Client: The target is acyl carrier protein from Flavobacteriales: MKEKIIQIMAEVFEMPINDFPVEISQDSIENWDSLRHLNLIVELEETFNKSFNPEDIAEMTSLEKIMDFLSN

The starting nanobody, numbered sequentially along the chain, is: QVQLVESGGGLVQAGDSLRLSCAASGLTGDIRVMGWFRQAPGREREFVASISWRGRTYYGTDSVKGRFAISRDNAKNTMYLQMNSLKPEDTAVYYCAAIVRTLSGALRYYWGQGTQVTVSS

Consultant: All structures here are modeled, and every verdict on binding is a prediction drawn from them, not a measurement.

Client: What does R56E do in the nanobody's CDR2?

Consultant: It is predicted to be harmful. R56 forms a salt bridge with target E45, hydrogen-bonds to the K50 backbone and rests against S51. The mutant has no reliable pose, perhaps because glutamate turns attraction to E45 into repulsion.

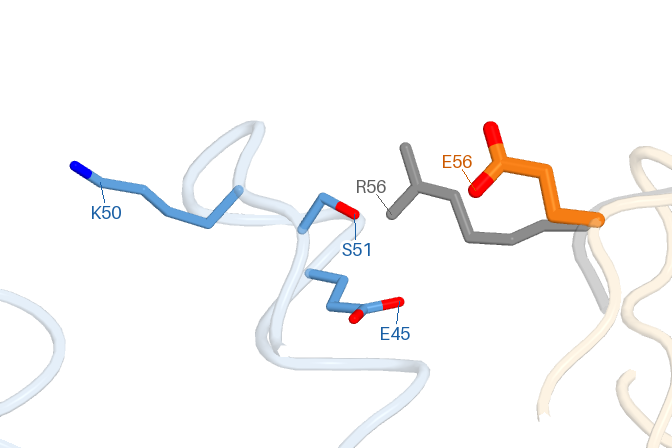
R56E overlaid on the parent's pose near E45, K50 and S51, with the old side chain gray, the new one orange and target residues blue. These views use one predicted model apiece and draw its polar contacts as dashes; the discussion ignores those that don't recur across predictions.

Client: And L107F, in CDR3?

Consultant: Predicted affinity is much higher. Leucine touches only target E11, whereas phenylalanine also reaches V12, N39 and E43. The broad ring probably covers surface that leucine leaves open. This mutant becomes the parent.

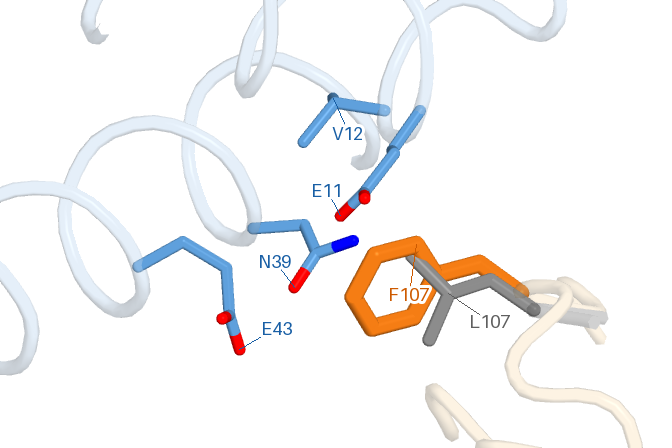
L107F with target E11, V12, N39 and E43.

Client: What about Y109E, further along CDR3?

Consultant: It underperforms badly in silico. Tyrosine lies against target L35, R36 and N39, hydrogen-bonding to N39 and the V12 backbone. Glutamate keeps L35 and pairs with R36, but loses those hydrogen bonds and approaches the acidic D33. Repulsion and reduced packing likely outweigh the new salt bridge.

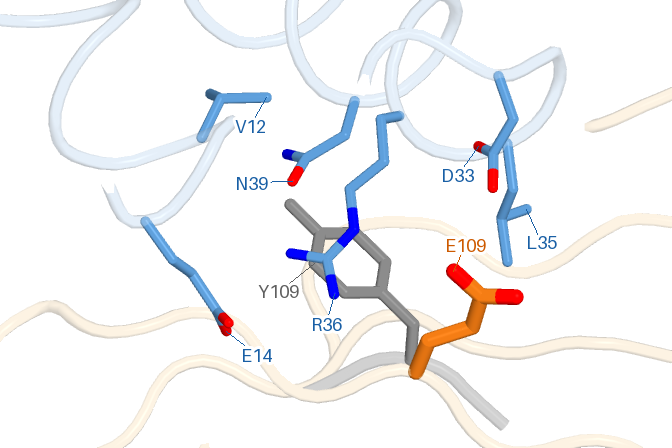
Y109E among target V12, D33, L35, R36 and N39.

Client: How does S50Y fare in CDR2?

Consultant: Predicted affinity is lower. Tyrosine keeps serine's contact with target L38 and adds V42, but the binder's V33 and I99 lose L38, and its Y58 loses V42. The ring seems to gain contact by displacing its neighbors.

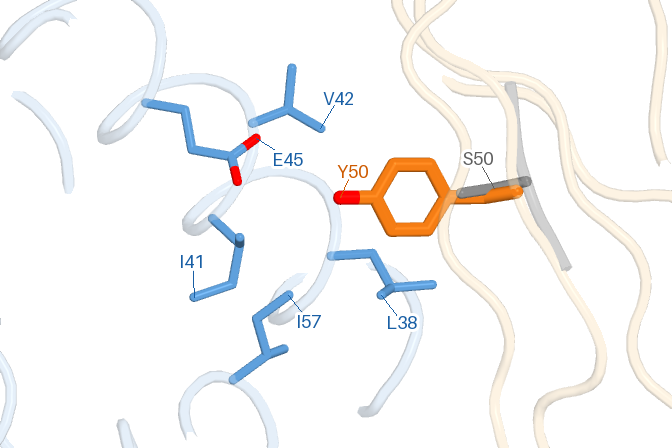
S50Y near target L38 and V42.

Client: What happens with A97W, at the base of CDR3?

Consultant: It is predicted to be very harmful. Alanine sits against target L35, and tryptophan touches both L35 and L38. However, the binder's F37 loses L35, while its V33 and S50 lose L38, suggesting too little room for so large a ring.

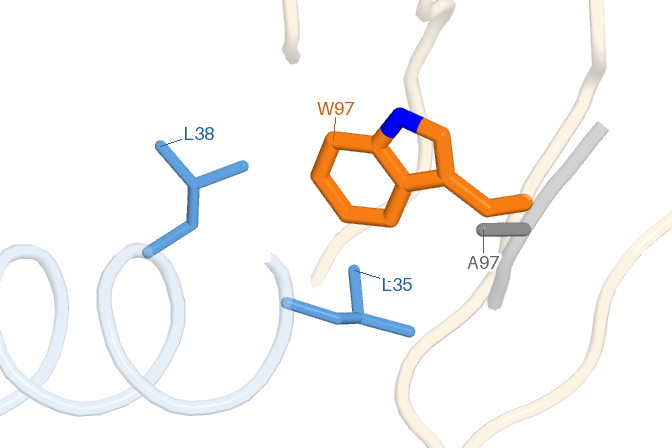
A97W beside target L35 and L38.

Client: And I99Y in the same loop?

Consultant: The mutant underperforms the parent by a wide margin in silico. Isoleucine nestles against target L35, L38 and N39. Tyrosine hydrogen-bonds to N39 and E43 but leaves both leucines, and the polar contacts apparently cannot replace that hydrophobic packing.

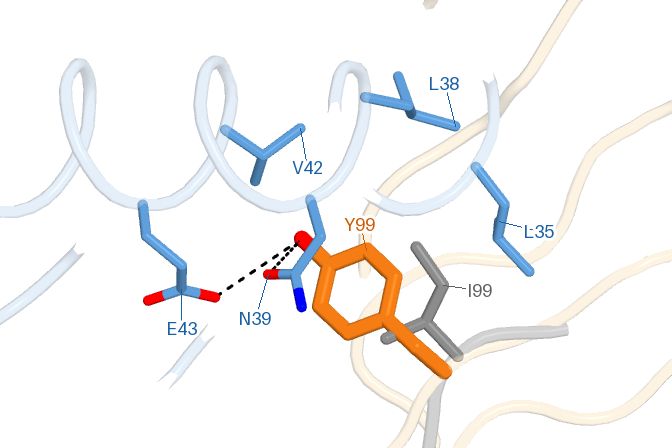
I99Y with target L35, L38, N39 and E43.

Client: What if D30S in CDR1, W53S in CDR2 and Y109E come together?

Consultant: Predicted affinity is far lower. Binder position 30 has no consistent target contact either way. Replacing W53 gives up packing on target E46 for a faint touch on V42, and E109 again sits near target D33. Y109E is very harmful alone in the predictions, so the other two cannot be judged.

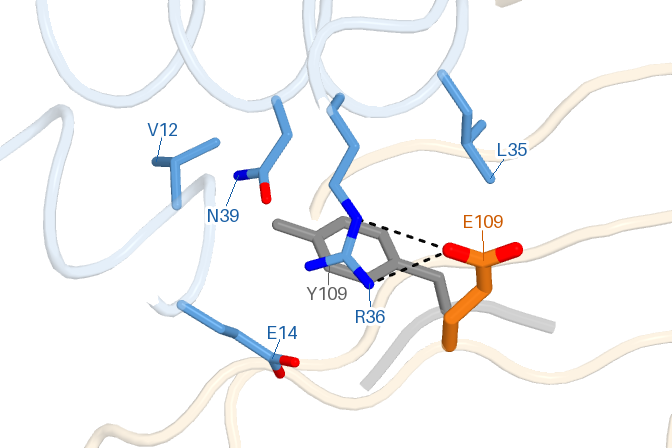
Y109E in the triple mutant, with target V12, L35, R36 and N39.

Client: What does Y58L do in CDR2?

Consultant: It is predicted to be helpful. Tyrosine contacts target V42, E45 and I57, with a hydrogen bond to E45, while leucine keeps only I57. Elsewhere, the binder's F37 gains target L38 and its R56 gains a bond to the K50 backbone. The smaller side chain may let its neighbors settle, though the contacts don't clearly explain the gain. This is the new parent.

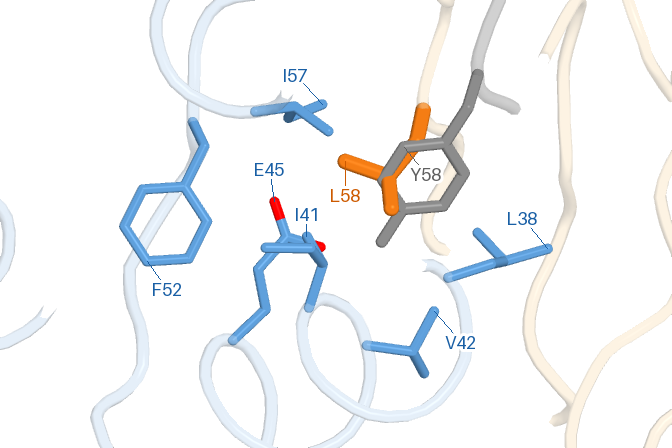
Y58L near target V42, E45 and I57.

Client: How about R56P in CDR2 with A97T and F107S in CDR3?

Consultant: Together they are predicted to be very harmful. Proline loses R56's hydrogen bonds to target N49, S51 and the K50 backbone, while threonine keeps alanine's contact with L35. Serine replaces the ring's broad packing with a hydrogen bond to target N39. Losing F107 is a plausible cause, but it isn't isolated here.

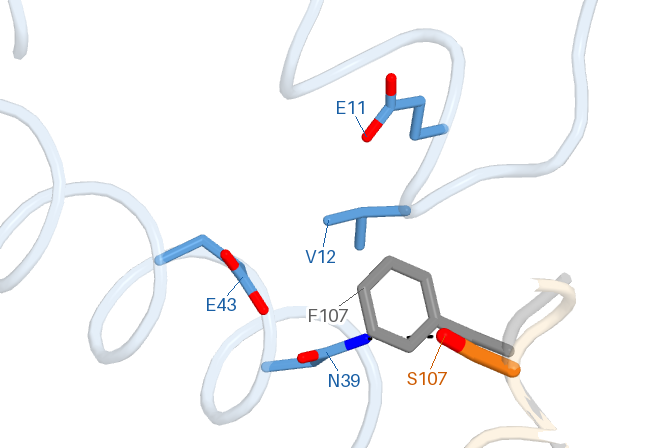
F107S with target E11, V12, N39 and E43.

Client: And R56T and T57A in CDR2 with Y109M in CDR3?

Consultant: This mutant outperforms the parent in silico, and all three substitutions carry forward. T56 gives up arginine's hydrogen bonds and only grazes target L38, P54 and I57. A57 brushes target P54, where threonine had no lasting contact. M109 stays against target L35 and R36 without tyrosine's hydrogen bonds, so those appear dispensable.

The pose also shifts. The binder's R32 gains a salt bridge to target E46, its V33 trades V42 for L35 and N39, and its F37 loses S34 and L38. No single substitution can take the credit.

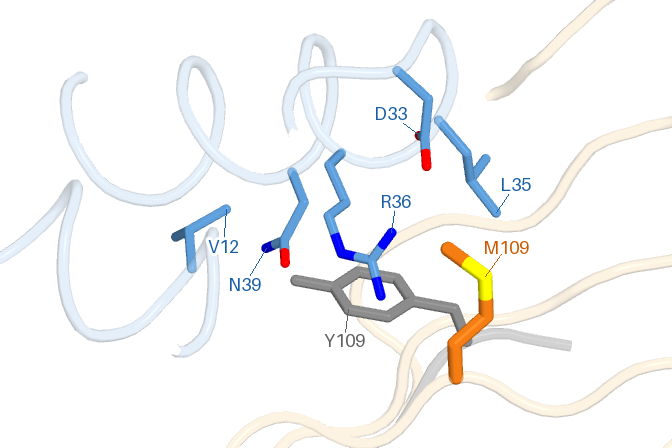
Y109M among target V12, D33, L35, R36 and N39.

Client: What does S52D do in CDR2?

Consultant: Predicted affinity is lower. Serine rests on target L38. Aspartate keeps that contact and adds V42, but brings its negative charge close to E45, which may be part of the cost.

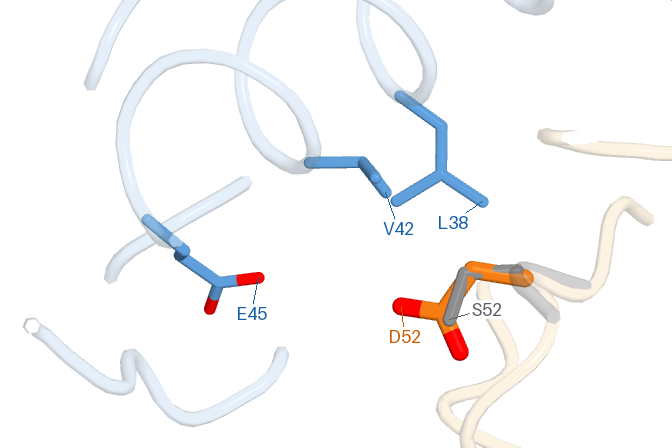
S52D near target L38, V42 and E45.

Client: And S52N at the same position?

Consultant: It is predicted to be very harmful. Asparagine also touches target L38 and V42, and the binder's W53 gains V42, so the contacts don't explain the drop. Since the neutral residue fares worse than aspartate, charge cannot be the whole story. A larger polar group may simply fit poorly against these hydrophobic residues.

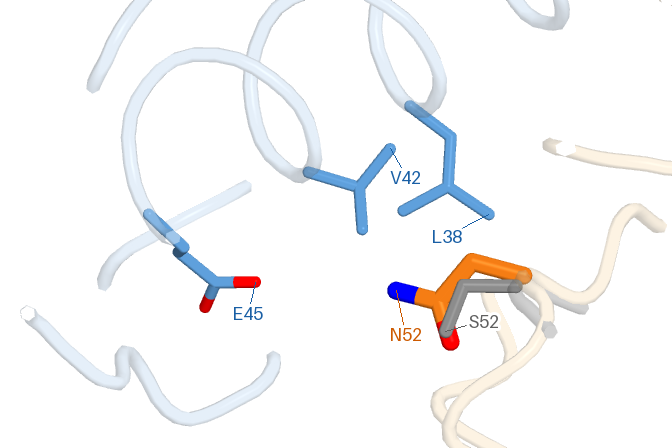
S52N near target L38, V42 and E45.

Client: What about R32I in CDR1 with A97E and F107T in CDR3?

Consultant: The combination underperforms severely in silico, with no dependable pose. It removes R32's salt bridges to target E43 and E46, introduces a charge where A97 skims target L35, and strips away the F107 ring. Any of these could be responsible.

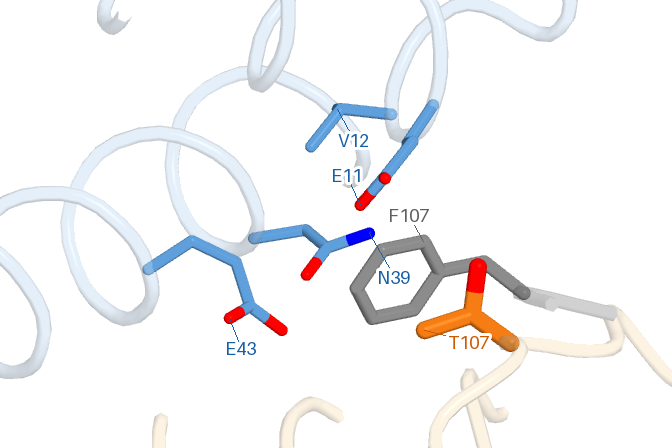
F107T with target E11, V12, N39 and E43.

Client: How does L58I fare in CDR2?

Consultant: It is predicted to be harmless, with essentially unchanged affinity. Both isomers lie against target L38, P54 and I57, so this nonpolar patch seems to accept either branching pattern. The parent keeps leucine.

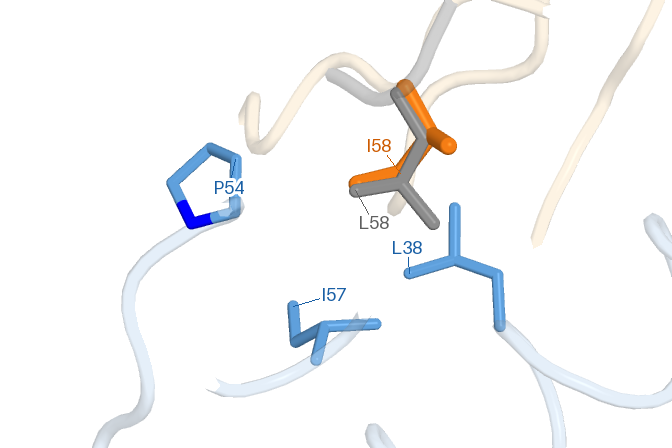
L58I against target L38, P54 and I57.

Client: And L58I combined with W53D in CDR2 and M109E in CDR3?

Consultant: Predicted affinity is much lower. I58 keeps leucine's contacts, and D53, like tryptophan, only brushes target V42. E109 pairs with target R36 but again lies near D33. As L58I is neutral alone, suspicion falls on the two added acids, which face an already acidic target.

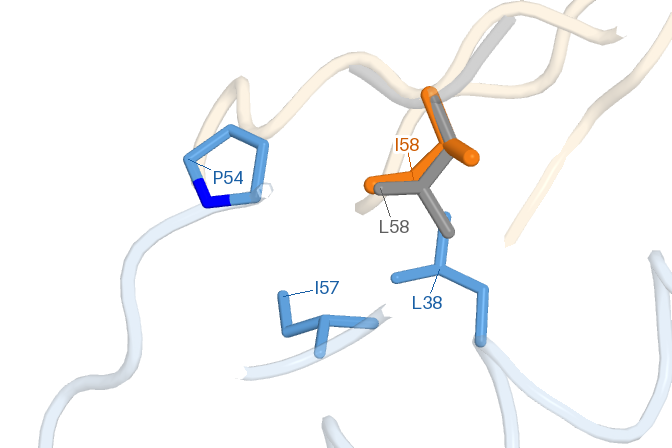
L58I in the triple mutant, with target L38, P54 and I57.

Client: What happens with M34Y and G35Y in CDR1 plus M109W in CDR3?

Consultant: They are predicted to be very harmful, and no trustworthy pose emerges. In the parent, the binder's M34 and G35 lightly touch target L35, and its M109 lies on L35 and R36. Three large rings may overcrowd this area or disturb the nanobody's fold.

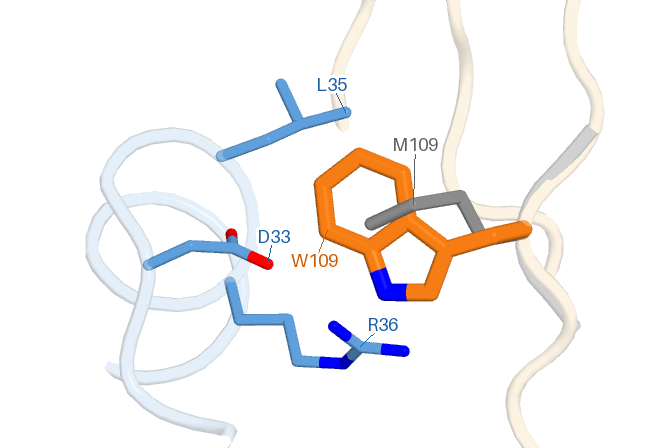
M109W overlaid on the parent's pose near target D33, L35 and R36.

Client: How about R32I in CDR1 with S52R and A57P in CDR2?

Consultant: This mutant falls far below the parent in predicted affinity, and its pose is uncertain. The salt bridges to target E43 and E46 are removed, a long charged residue replaces the serine on target L38, and proline may constrain the loop near target P54. Their effects can't be separated.

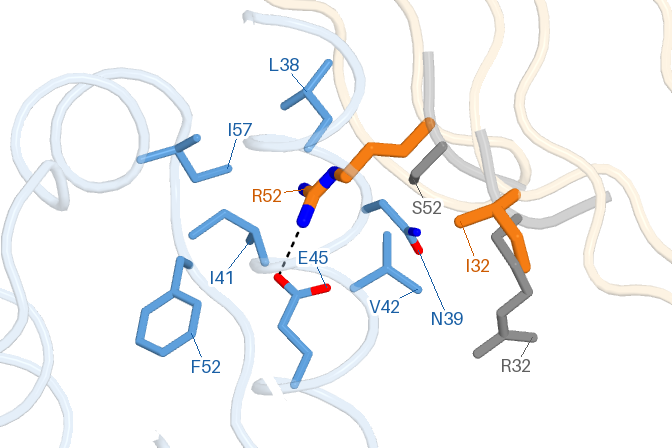
S52R and R32I with target L38, N39, V42 and E45.

Client: What does G35R do in CDR1?

Consultant: It is predicted to be very harmful. The binder's glycine just touches target L35, and with arginine no convincing pose is found. There is probably no room for a long, charged side chain beside that leucine.

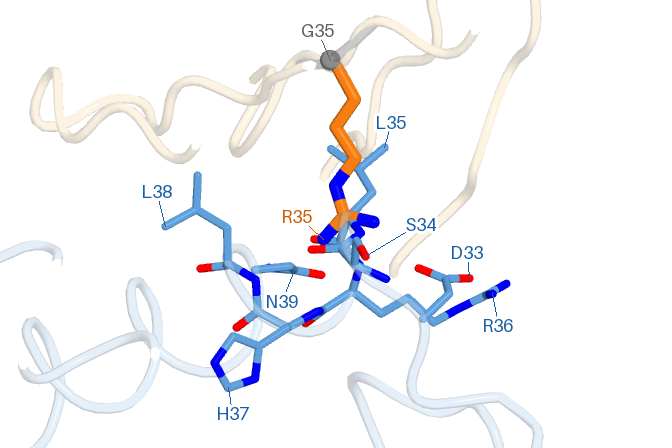
G35R overlaid on the parent's pose near target D33, L35, L38 and N39.

Client: And I99F in CDR3?

Consultant: It underperforms markedly in silico. Isoleucine now contacts target L35, R36 and N39, and phenylalanine keeps only the latter two. Like tyrosine, it loses L35, which suggests that shape matters here as well as hydrophobicity.

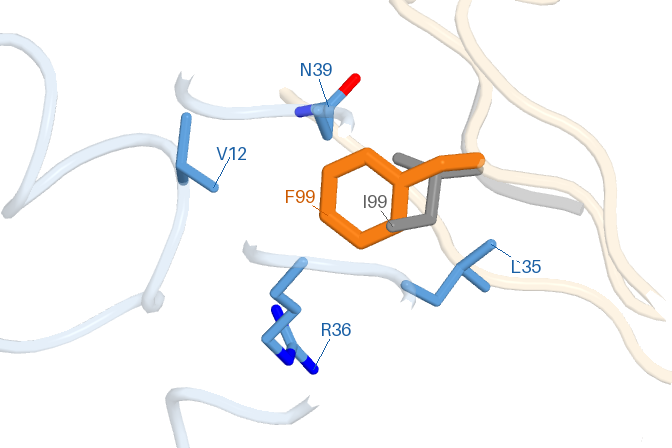
I99F with target L35, R36 and N39.

Client: Which design comes out best overall?

Consultant: The one carrying R56T, T57A, Y58L, L107F and Y109M. Its predicted affinity is far higher than the starting design's, and its interface is modeled with confidence: QVQLVESGGGLVQAGDSLRLSCAASGLTGDIRVMGWFRQAPGREREFVASISWRGTALYGTDSVKGRFAISRDNAKNTMYLQMNSLKPEDTAVYYCAAIVRTLSGAFRMYWGQGTQVTVSS

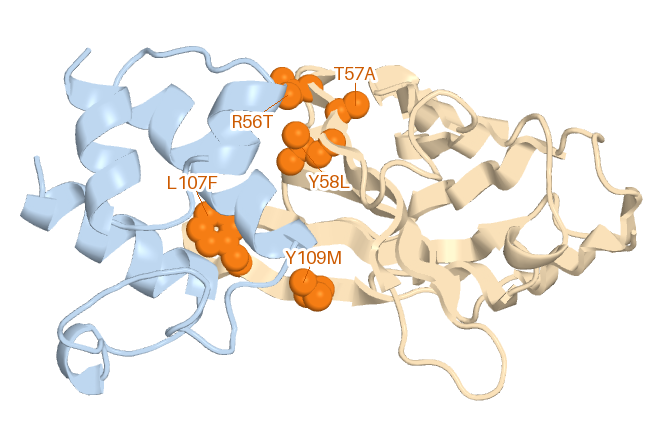
The final complex, with the target pale blue, the binder pale orange and side chains that differ from the start as orange spheres.

Client: What does this target want from a binder?

Consultant: The predictions favor close nonpolar packing around target L35 and L38. The binder's V33, F37, I99 and M109 gather around L35, with isoleucine preferred to aromatics at 99. A small serine at binder position 52 rests on L38, and leucine or isoleucine at 58 covers target L38, P54 and I57.

They also favor phenylalanine at binder position 107, spanning target E11, V12, N39 and E43, the clearest gain from a single substitution. The binder's R32 and R101 supply positive charge to target E43 and E46, though neither is varied alone.

They disfavor acids at binder positions 52, 56 and 109, near target E45 and D33, and larger side chains at binder positions 35, 50, 52 and 97. New hydrogen bonds or salt bridges are not expected to pay when they cost the packing around the target's two leucines.